# Mutating a nanobody against a thioesterase superfamily protein

The target was a thioesterase superfamily protein from Gammaproteobacteria.

Target sequence: MAMTENTTDDEFVCAMSVRDYECDMQGVVNNSVYQNYLEHARHEYLKTRGLDFATLTREGIIVVVVRAEIDYLQPLKSGDSIFVTAKPVLEKRIRLVFNQSIRHSATGREHVRARIVTTAVSERGRPYFPESLNVLL

Starting nanobody, numbered sequentially along the chain: QVQLQESGGGLVQAGGSLRLSCAASGTIYNIYLMGWYRQAPGKEREFVATIDSDGNPNYADSVKGRFTISRDNAKNTVYLQMNSLKPEDTAVYYCAVVILDDHYRFYWGQGTQVTVSS

The predicted pose of the binder on its target:
Amino acid sequence: MAMTENTTDDEFVCAMSVRDYECDMQGVVNNSVYQNYLEHARHEYLKTRGLDFATLTREGIIVVVVRAEIDYLQPLKSGDSIFVTAKPVLEKRIRLVFNQSIRHSATGREHVRARIVTTAVSERGRPYFPESLNVLL
Amino acid sequence: QVQLQESGGGLVQAGGSLRLSCAASGTIYNIYLMGWYRQAPGKEREFVATIDSDGNPNYADSVKGRFTISRDNAKNTVYLQMNSLKPEDTAVYYCAVVILDDHYRFYWGQGTQVTVSS
């Protein structure tokens, strides 16, 4: 009997901690810092697939974020331990979209929900999807 | 690899009770966190309750005092006892587990429908 994986849906997770210098005077993480957490998780995801942005750039593959949709649901504070997820999907044949979440690692509570739209661009600025990125899917 | 088997959903009148269960099976090393999320029609998936490997629970404010999460580590099974159910509890309830092997991963079940009629 062939068992399928239709009972599970999984996401890559990058574990990290909030540091004091990432917080504002009210003790909560600045909104701009959340983009750094999301970006770091995407870099770590690529590494699990044998890629990194420096190597891609040397090979002439320039990946840009063209849209970031971020919901700030609950603030994070200094010392919080978090799980930052990354799940890529290909949309419209050329957009590599990362669906991402930031959850408190001890509780599972969701603090940030994000949809990060990326694309590779040619020398002429035209978006495309290079075959070397297929390993992410 | 990892399979999550959810059960216990259904239709119940307001004020009633249901008990959900979810058993994790397959290639499992360490289950760091087990719990439940839910998604009502047209809404995003939201946190309901989790329980860590030491048995420490955490609850969304909206269910605190009405829902009780528990865990049987020997069976890799998590339970959600839902009492005093309200129509706003109507949703698909998803089992979620966080497992650590080489990396942390979230795993999600297929969901079980809970419908609370007024």

Every structure here was computed, and every binding outcome is a prediction drawn from those structures rather than a measurement.

## 1. Y32->F, Y104->H, R105->P and F106->Y

When these mutations were made in the starting binder, predicted binding fell sharply. No reliable complex emerged. In the binder's CDR3, Y104 and F106 had formed backbone hydrogen bonds with target V13 and E11, while R105 had a salt bridge to target D10. Proline removed that charge and may have distorted the backbone pairing, but no single mutation could be blamed. The parent sequence was kept.

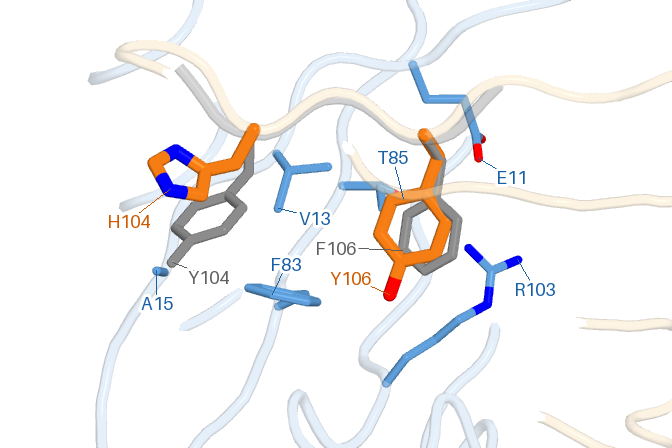
Binder F106->Y and Y104->H are overlaid on the parent pose near target E11, V13 and F83, with old side chains gray, new ones orange and target residues blue. Only one of the repeated predictions is pictured each time, with dashes for its possible hydrogen bonds; the text follows the consensus of the predictions, so the two can differ.

## 2. T50->S

It seemed that T50->S left predicted affinity about where it was. In CDR2, serine preserved the hydrogen bond to the backbone of target T107 but, lacking threonine's methyl group, no longer packed against that residue. Other contacts shifted, with binder L33 settling against target A106 and T107. The methyl appeared dispensable, though the parent sequence stayed in place.

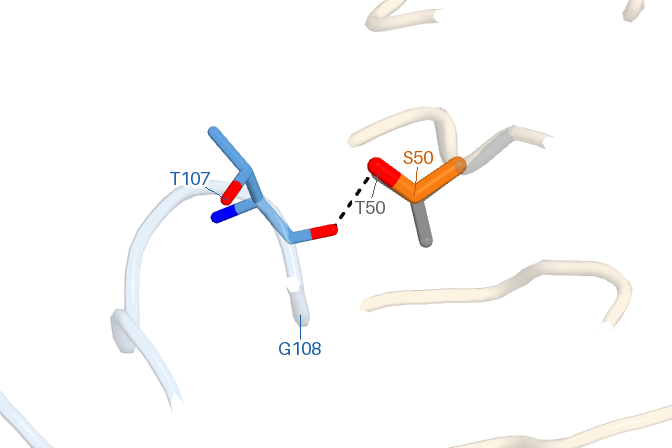
Binder T50->S is shown beside target T107 and G108.

## 3. N58->Y, Y59->W, Y104->W and F106->K

Swapping in these residues left a much weaker predicted binder. Its position on the target was uncertain. Binder N58 and Y59 in CDR2 had hydrogen-bonded to target R109, and F106 had rested on target V13, F83, T85 and R103. Lysine probably suited that partly nonpolar, arginine-flanked patch poorly, although its effect was not isolated.

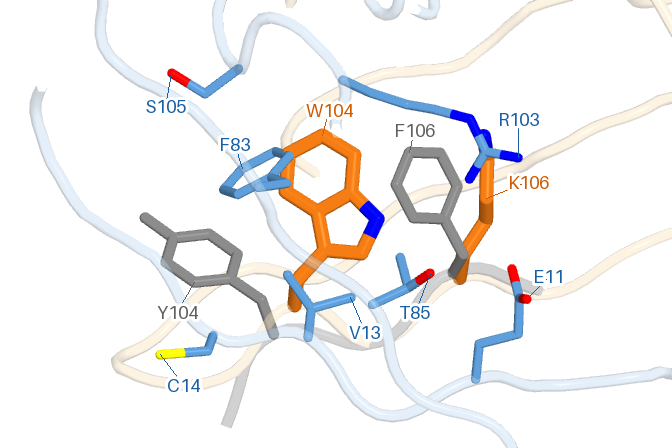
Binder Y104->W and F106->K are placed on the parent pose near target V13, F83 and R103.

## 4. Y104->H

The outcome of Y104->H was a large loss of predicted binding. The variant had no dependable pose. The binder's tyrosine had lain against target V13, A15 and F83, a nonpolar surface that the smaller, more polar histidine may have covered poorly. This mutation alone could have accounted for the result of variant 1.

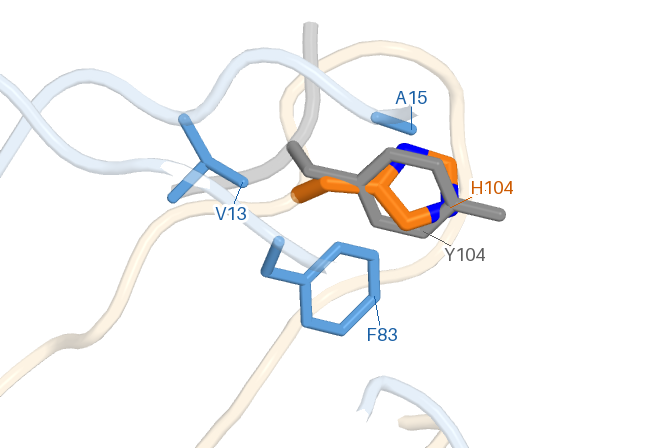
Binder Y104->H is overlaid on the parent pose beside target V13, A15 and F83.

## 5. V98->T, Y104->R, F106->H and Y107->P

Due to these CDR3 mutations, the predicted interaction was severely undermined. No convincing complex formed. Binder V98, Y104 and F106 had all touched target F83, and each became more polar, while proline replaced a ring that had contacted target T8 and D10. Lost nonpolar packing was a plausible cause, but the contributions could not be separated.

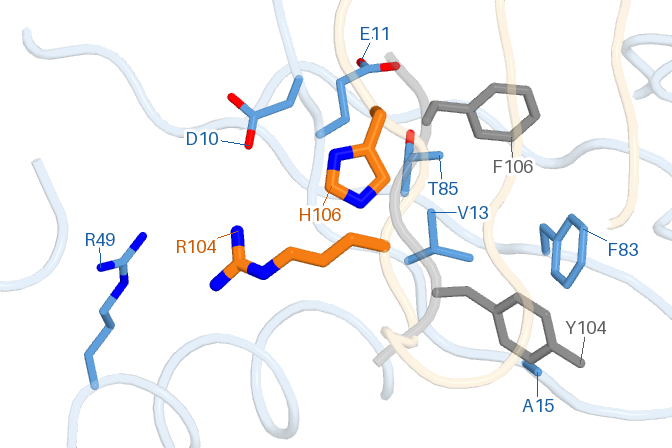
Binder F106->H and Y104->R are set on the parent pose near target E11, V13, A15 and F83.

## 6. Y104->F

When Y104->F was made, predicted binding dropped steeply. The pose became unreliable, even though only a hydroxyl had been removed. Binder Y104 had hydrogen-bonded to target V13 through its backbone, which phenylalanine could also do, so the contacts did not explain the loss. An aromatic ring alone was apparently not enough.

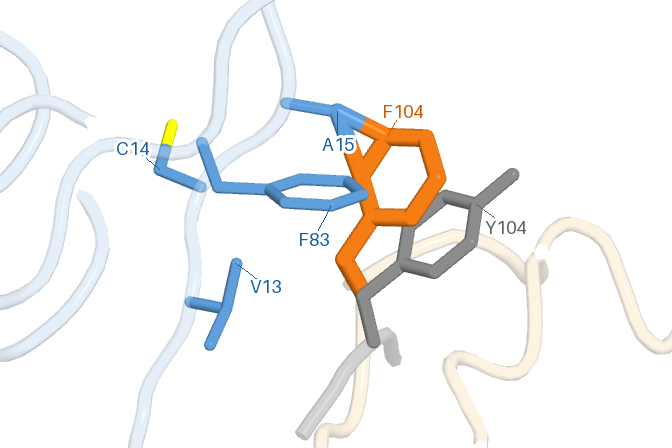
Binder Y104->F is shown with target V13, A15 and F83.

## 7. V98->Y

It appeared that V98->Y left predicted affinity far lower. The binder could not be placed with any certainty. Its compact valine, at the start of CDR3, had touched target F83 alongside binder Y32, Y104 and F106. Another large ring may have overcrowded that cluster.

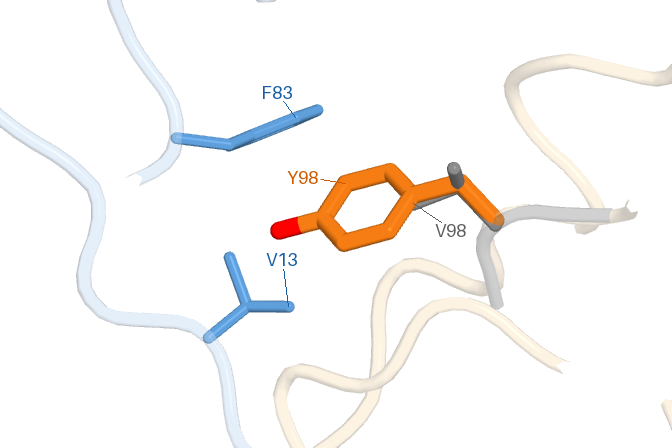
Binder V98->Y is superimposed on the parent pose near target V13 and F83.

## 8. F106->Y

Swapping in F106->Y produced a stronger predicted binder. The tyrosine retained the backbone hydrogen bond with target E11 and the packing against target V13, F83, T85 and R103, and now also packed against E11. A hydroxyl-tipped ring plausibly suited a patch where nonpolar and charged residues met.

Elsewhere, binder Y37 gained contact with target R103, while binder K64 came near the like-charged target R109. This variant became the parent sequence, showing that a mutation from a poor combination, variant 1, could help on its own.

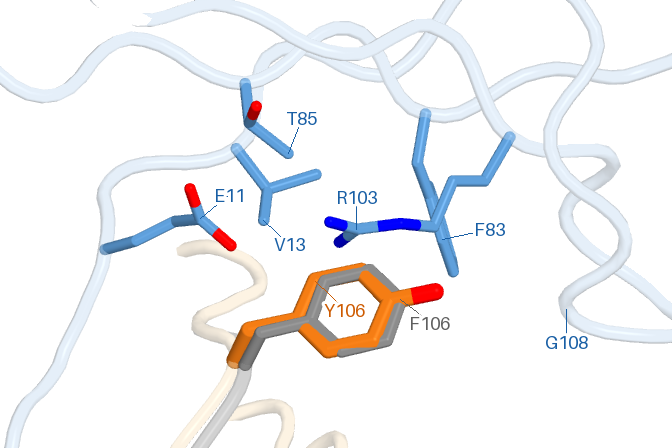
Binder Y106, from F106->Y, is shown among target E11, V13, F83, T85 and R103.

## 9. D101->S

The outcome of D101->S was a marked loss of predicted binding. Neither residue at this CDR3 position made lasting contact with the target. However, binder L4 lost a backbone hydrogen bond to target T8, and binder Y37 lost contact with target R103. The aspartate may have helped shape the loop, but direct contacts offered no explanation.

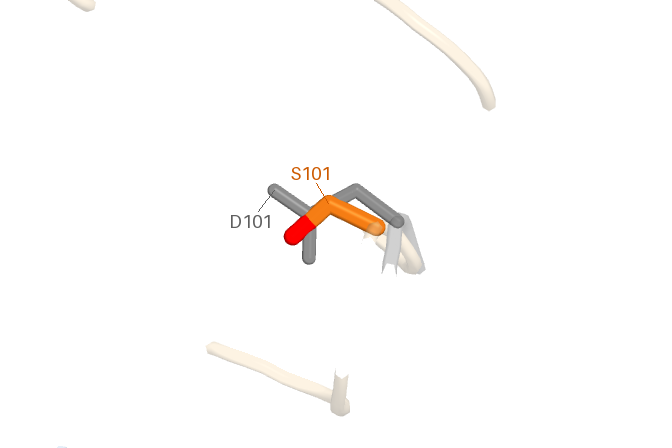
Binder D101->S is shown with no target residue close enough to draw.

## 10. Y32->I, H103->Y, Y104->F and Y107->F

Due to these mutations, the predicted interaction was greatly weakened. No trustworthy pose remained. Binder Y32 in CDR1 had contacted target F83 and S105, and binder H103 had rested against target F12 in the current parent sequence. Because Y104->F had already been damaging alone, this variant said little about the accompanying mutations.

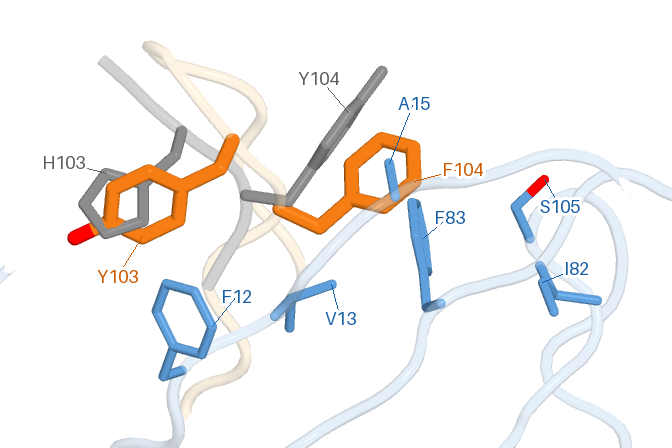
Binder Y104->F and H103->Y are overlaid on the parent pose near target F12, V13 and F83.

## 11. Y59->V, Y104->E, Y106->W and Y107->I

When these tyrosines were replaced, predicted binding went down sharply. The arrangement of the complex was unresolved. Glutamate at binder position 104 would have brought a charge to the nonpolar target V13, A15 and F83, and tryptophan at 106 may have been too bulky beside target T85 and R103. Neither explanation was tested separately.

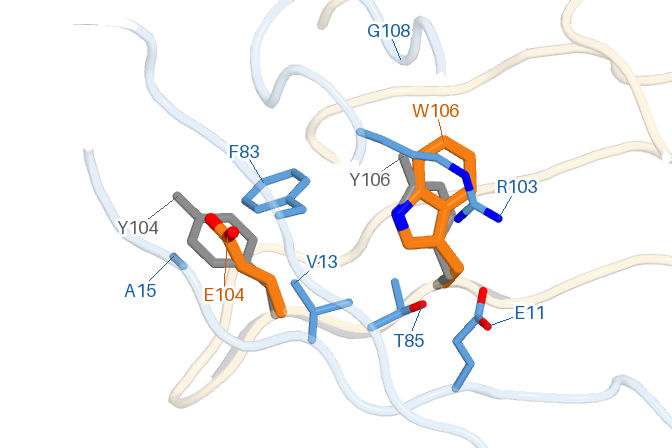
Binder Y106->W and Y104->E are placed on the parent pose near target V13, F83, T85 and R103.

## 12. H103->Y

It seemed that H103->Y left predicted affinity essentially unchanged. Histidine had touched target F12, and the longer tyrosine reached both F12 and the helical target residue T48. Binder R105 also began packing against target D10. The added contact brought no clear advantage, so the parent sequence was retained.

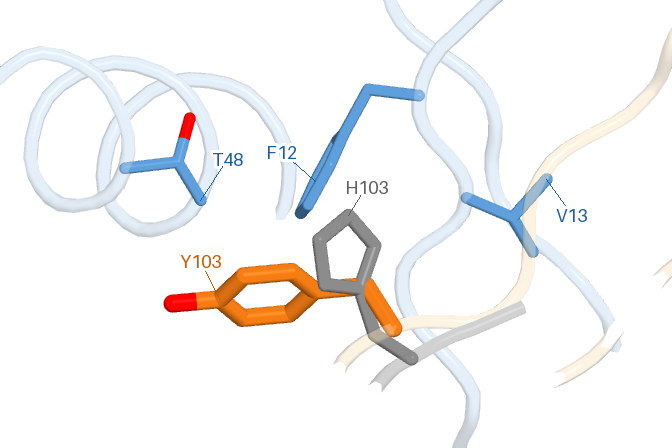
Binder H103->Y is shown beside target F12, V13 and T48.

## 13. Y32->V, L33->A, V98->P and Y104->L

Swapping in these residues gave a far weaker predicted binder. It had no well-defined pose. Binder L33 had only grazed the target loop from S105 to G108, but Y32, V98 and Y104 had all met target F83. Smaller side chains may have left that ring poorly covered, and proline may have reshaped CDR3.

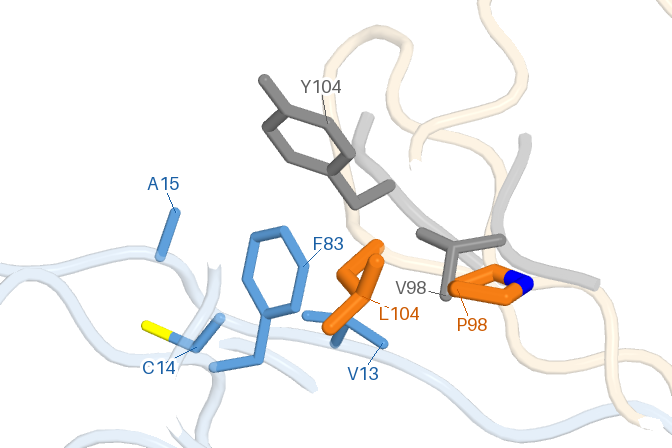
Binder Y104->L and V98->P are set on the parent pose near target V13, A15 and F83.

## 14. Y32->H, D102->E, H103->Y and R105->Y

The outcome of these mutations was a gain in predicted binding. Binder Y105 gave up arginine's salt bridge with target D10 and instead lay across target D10, E11 and F12, while binder Y103 contacted target F12 and T48. Binder H32 stopped packing against target S105 but kept the hydrogen bond to its backbone and the contact with target F83. Position 102 had no persistent target contact before or after.

Binder Y37 and Y106 lost contact with target R103 and F83, respectively. Broader packing along the target strand may have outweighed these losses, but only H103->Y had been tested alone, with no clear effect. All these mutations entered the parent sequence.

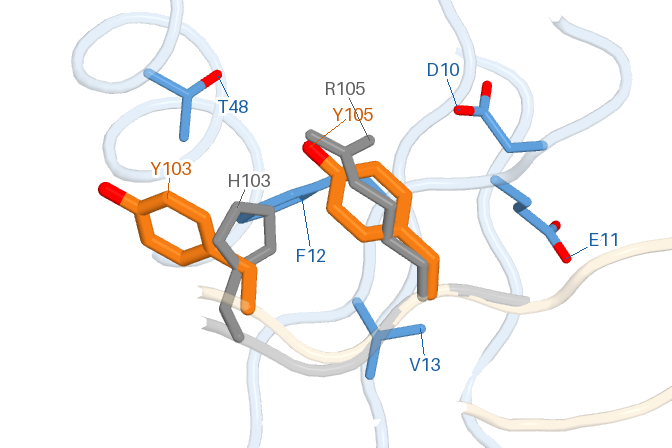
Binder R105->Y and H103->Y are shown along target D10, E11, F12 and T48.

## 15. T50->I, Y103->D, Y105->K and Y106->W

Due to these mutations, the predicted interaction was badly undermined. No credible complex was found. Isoleucine could not supply binder T50's side-chain hydrogen bond to target T107, and charged residues replaced both binder rings that had contacted target F12. Either change, or the extra bulk at binder position 106, could have contributed.

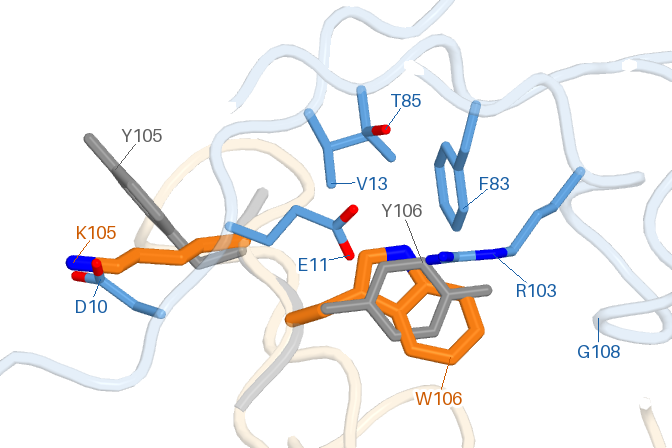
Binder Y106->W and Y105->K are overlaid on the parent pose near target D10, E11, V13 and R103.

## 16. T50->D

When T50->D was made, predicted binding fell heavily. The binder's placement became uncertain. Threonine, like the serine tolerated earlier, had a hydroxyl able to donate a hydrogen bond to the backbone of target T107. Charged aspartate could not serve as a donor and was probably costly to bury against this loop.

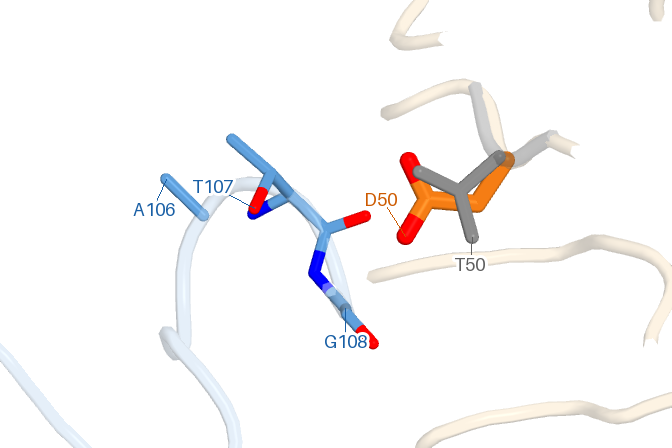
Binder T50->D is placed on the parent pose beside target A106, T107 and G108.

## 17. N58->L

It appeared that N58->L left predicted affinity much lower. No secure pose was obtained. The binder's asparagine had packed against target T107 and hydrogen-bonded to target R109. Leucine was similar in size but had no polar group, which suggested that the amide's hydrogen bond mattered.

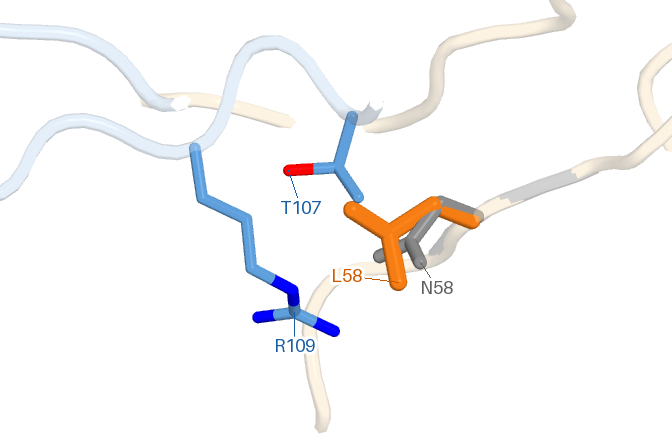
Binder N58->L is superimposed on the parent pose beside target T107 and R109.

## 18. V98->A, L100->Y, D101->G and Y105->R

Swapping in these residues left a considerably weaker predicted binder. Binder R105 restored the salt bridge with target D10 but lacked tyrosine's contacts with target E11 and F12. Binder A98 only brushed target F83, although binder Y106 regained contact there. Positions 100 and 101 still made no stable target contact. Thinner packing could have contributed, as could the loss of D101, which had been costly in variant 9.

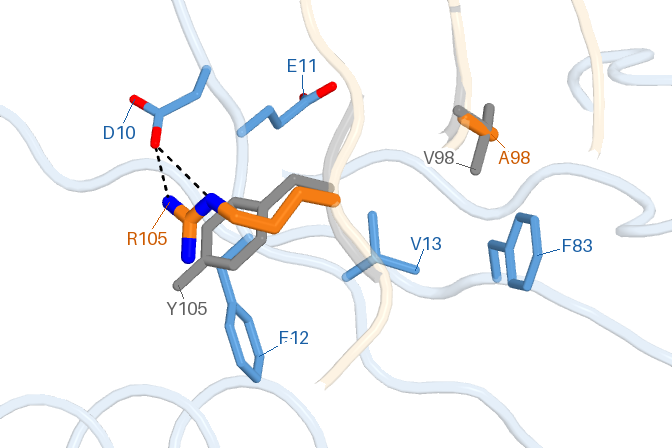
Binder Y105->R and V98->A are shown near target D10, E11, F12 and F83.

## What the predictions favored

Variant 14 was the best design, carrying Y32->H, D102->E, H103->Y, R105->Y and F106->Y. Its modelled interface was confident, and its predicted binding was far better than that of the starting nanobody.

Final sequence: QVQLQESGGGLVQAGGSLRLSCAASGTIYNIHLMGWYRQAPGKEREFVATIDSDGNPNYADSVKGRFTISRDNAKNTVYLQMNSLKPEDTAVYYCAVVILDEYYYYYWGQGTQVTVSS

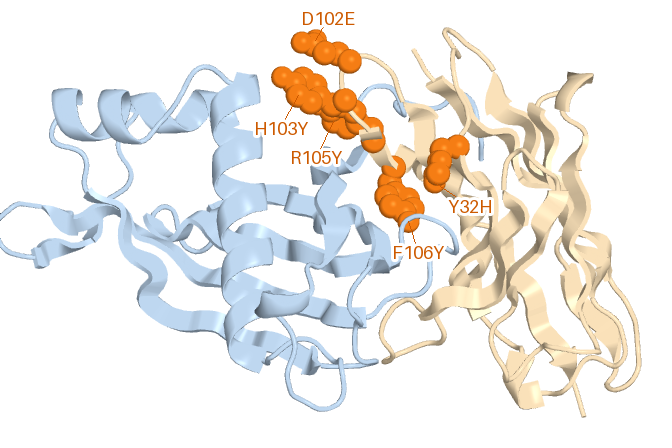
The final complex is shown with the target pale blue, the binder pale orange and the side chains that differ from the start as orange spheres.

The predictions favored a binder whose backbone paired with target D9, E11 and V13 through W108, Y106 and Y104. Tyrosine was preferred at binder position 104, over the nonpolar target V13, A15 and F83, and at 106, beside target T85 and R103. Binder position 103 accepted histidine or tyrosine. Tyrosine at 105 covered target D10 to F12, though its benefit was never isolated. Near target F83, compact valine suited binder position 98, and position 32 accommodated tyrosine or histidine.

Against the target loop from T107 to R109, the predictions favored a small hydroxyl side chain at binder position 50 and asparagine's amide at 58. Binder framework residues Y37, E44, R45 and F47 added contacts with target G108, R109 and R113, but were not varied.

The mutations to avoid, on these predictions, were any tested replacement of binder Y104, a bulky ring at 98, a negative charge at 50, nonpolar leucine at 58, and the loss of D101, which appeared to matter without steadily touching the target.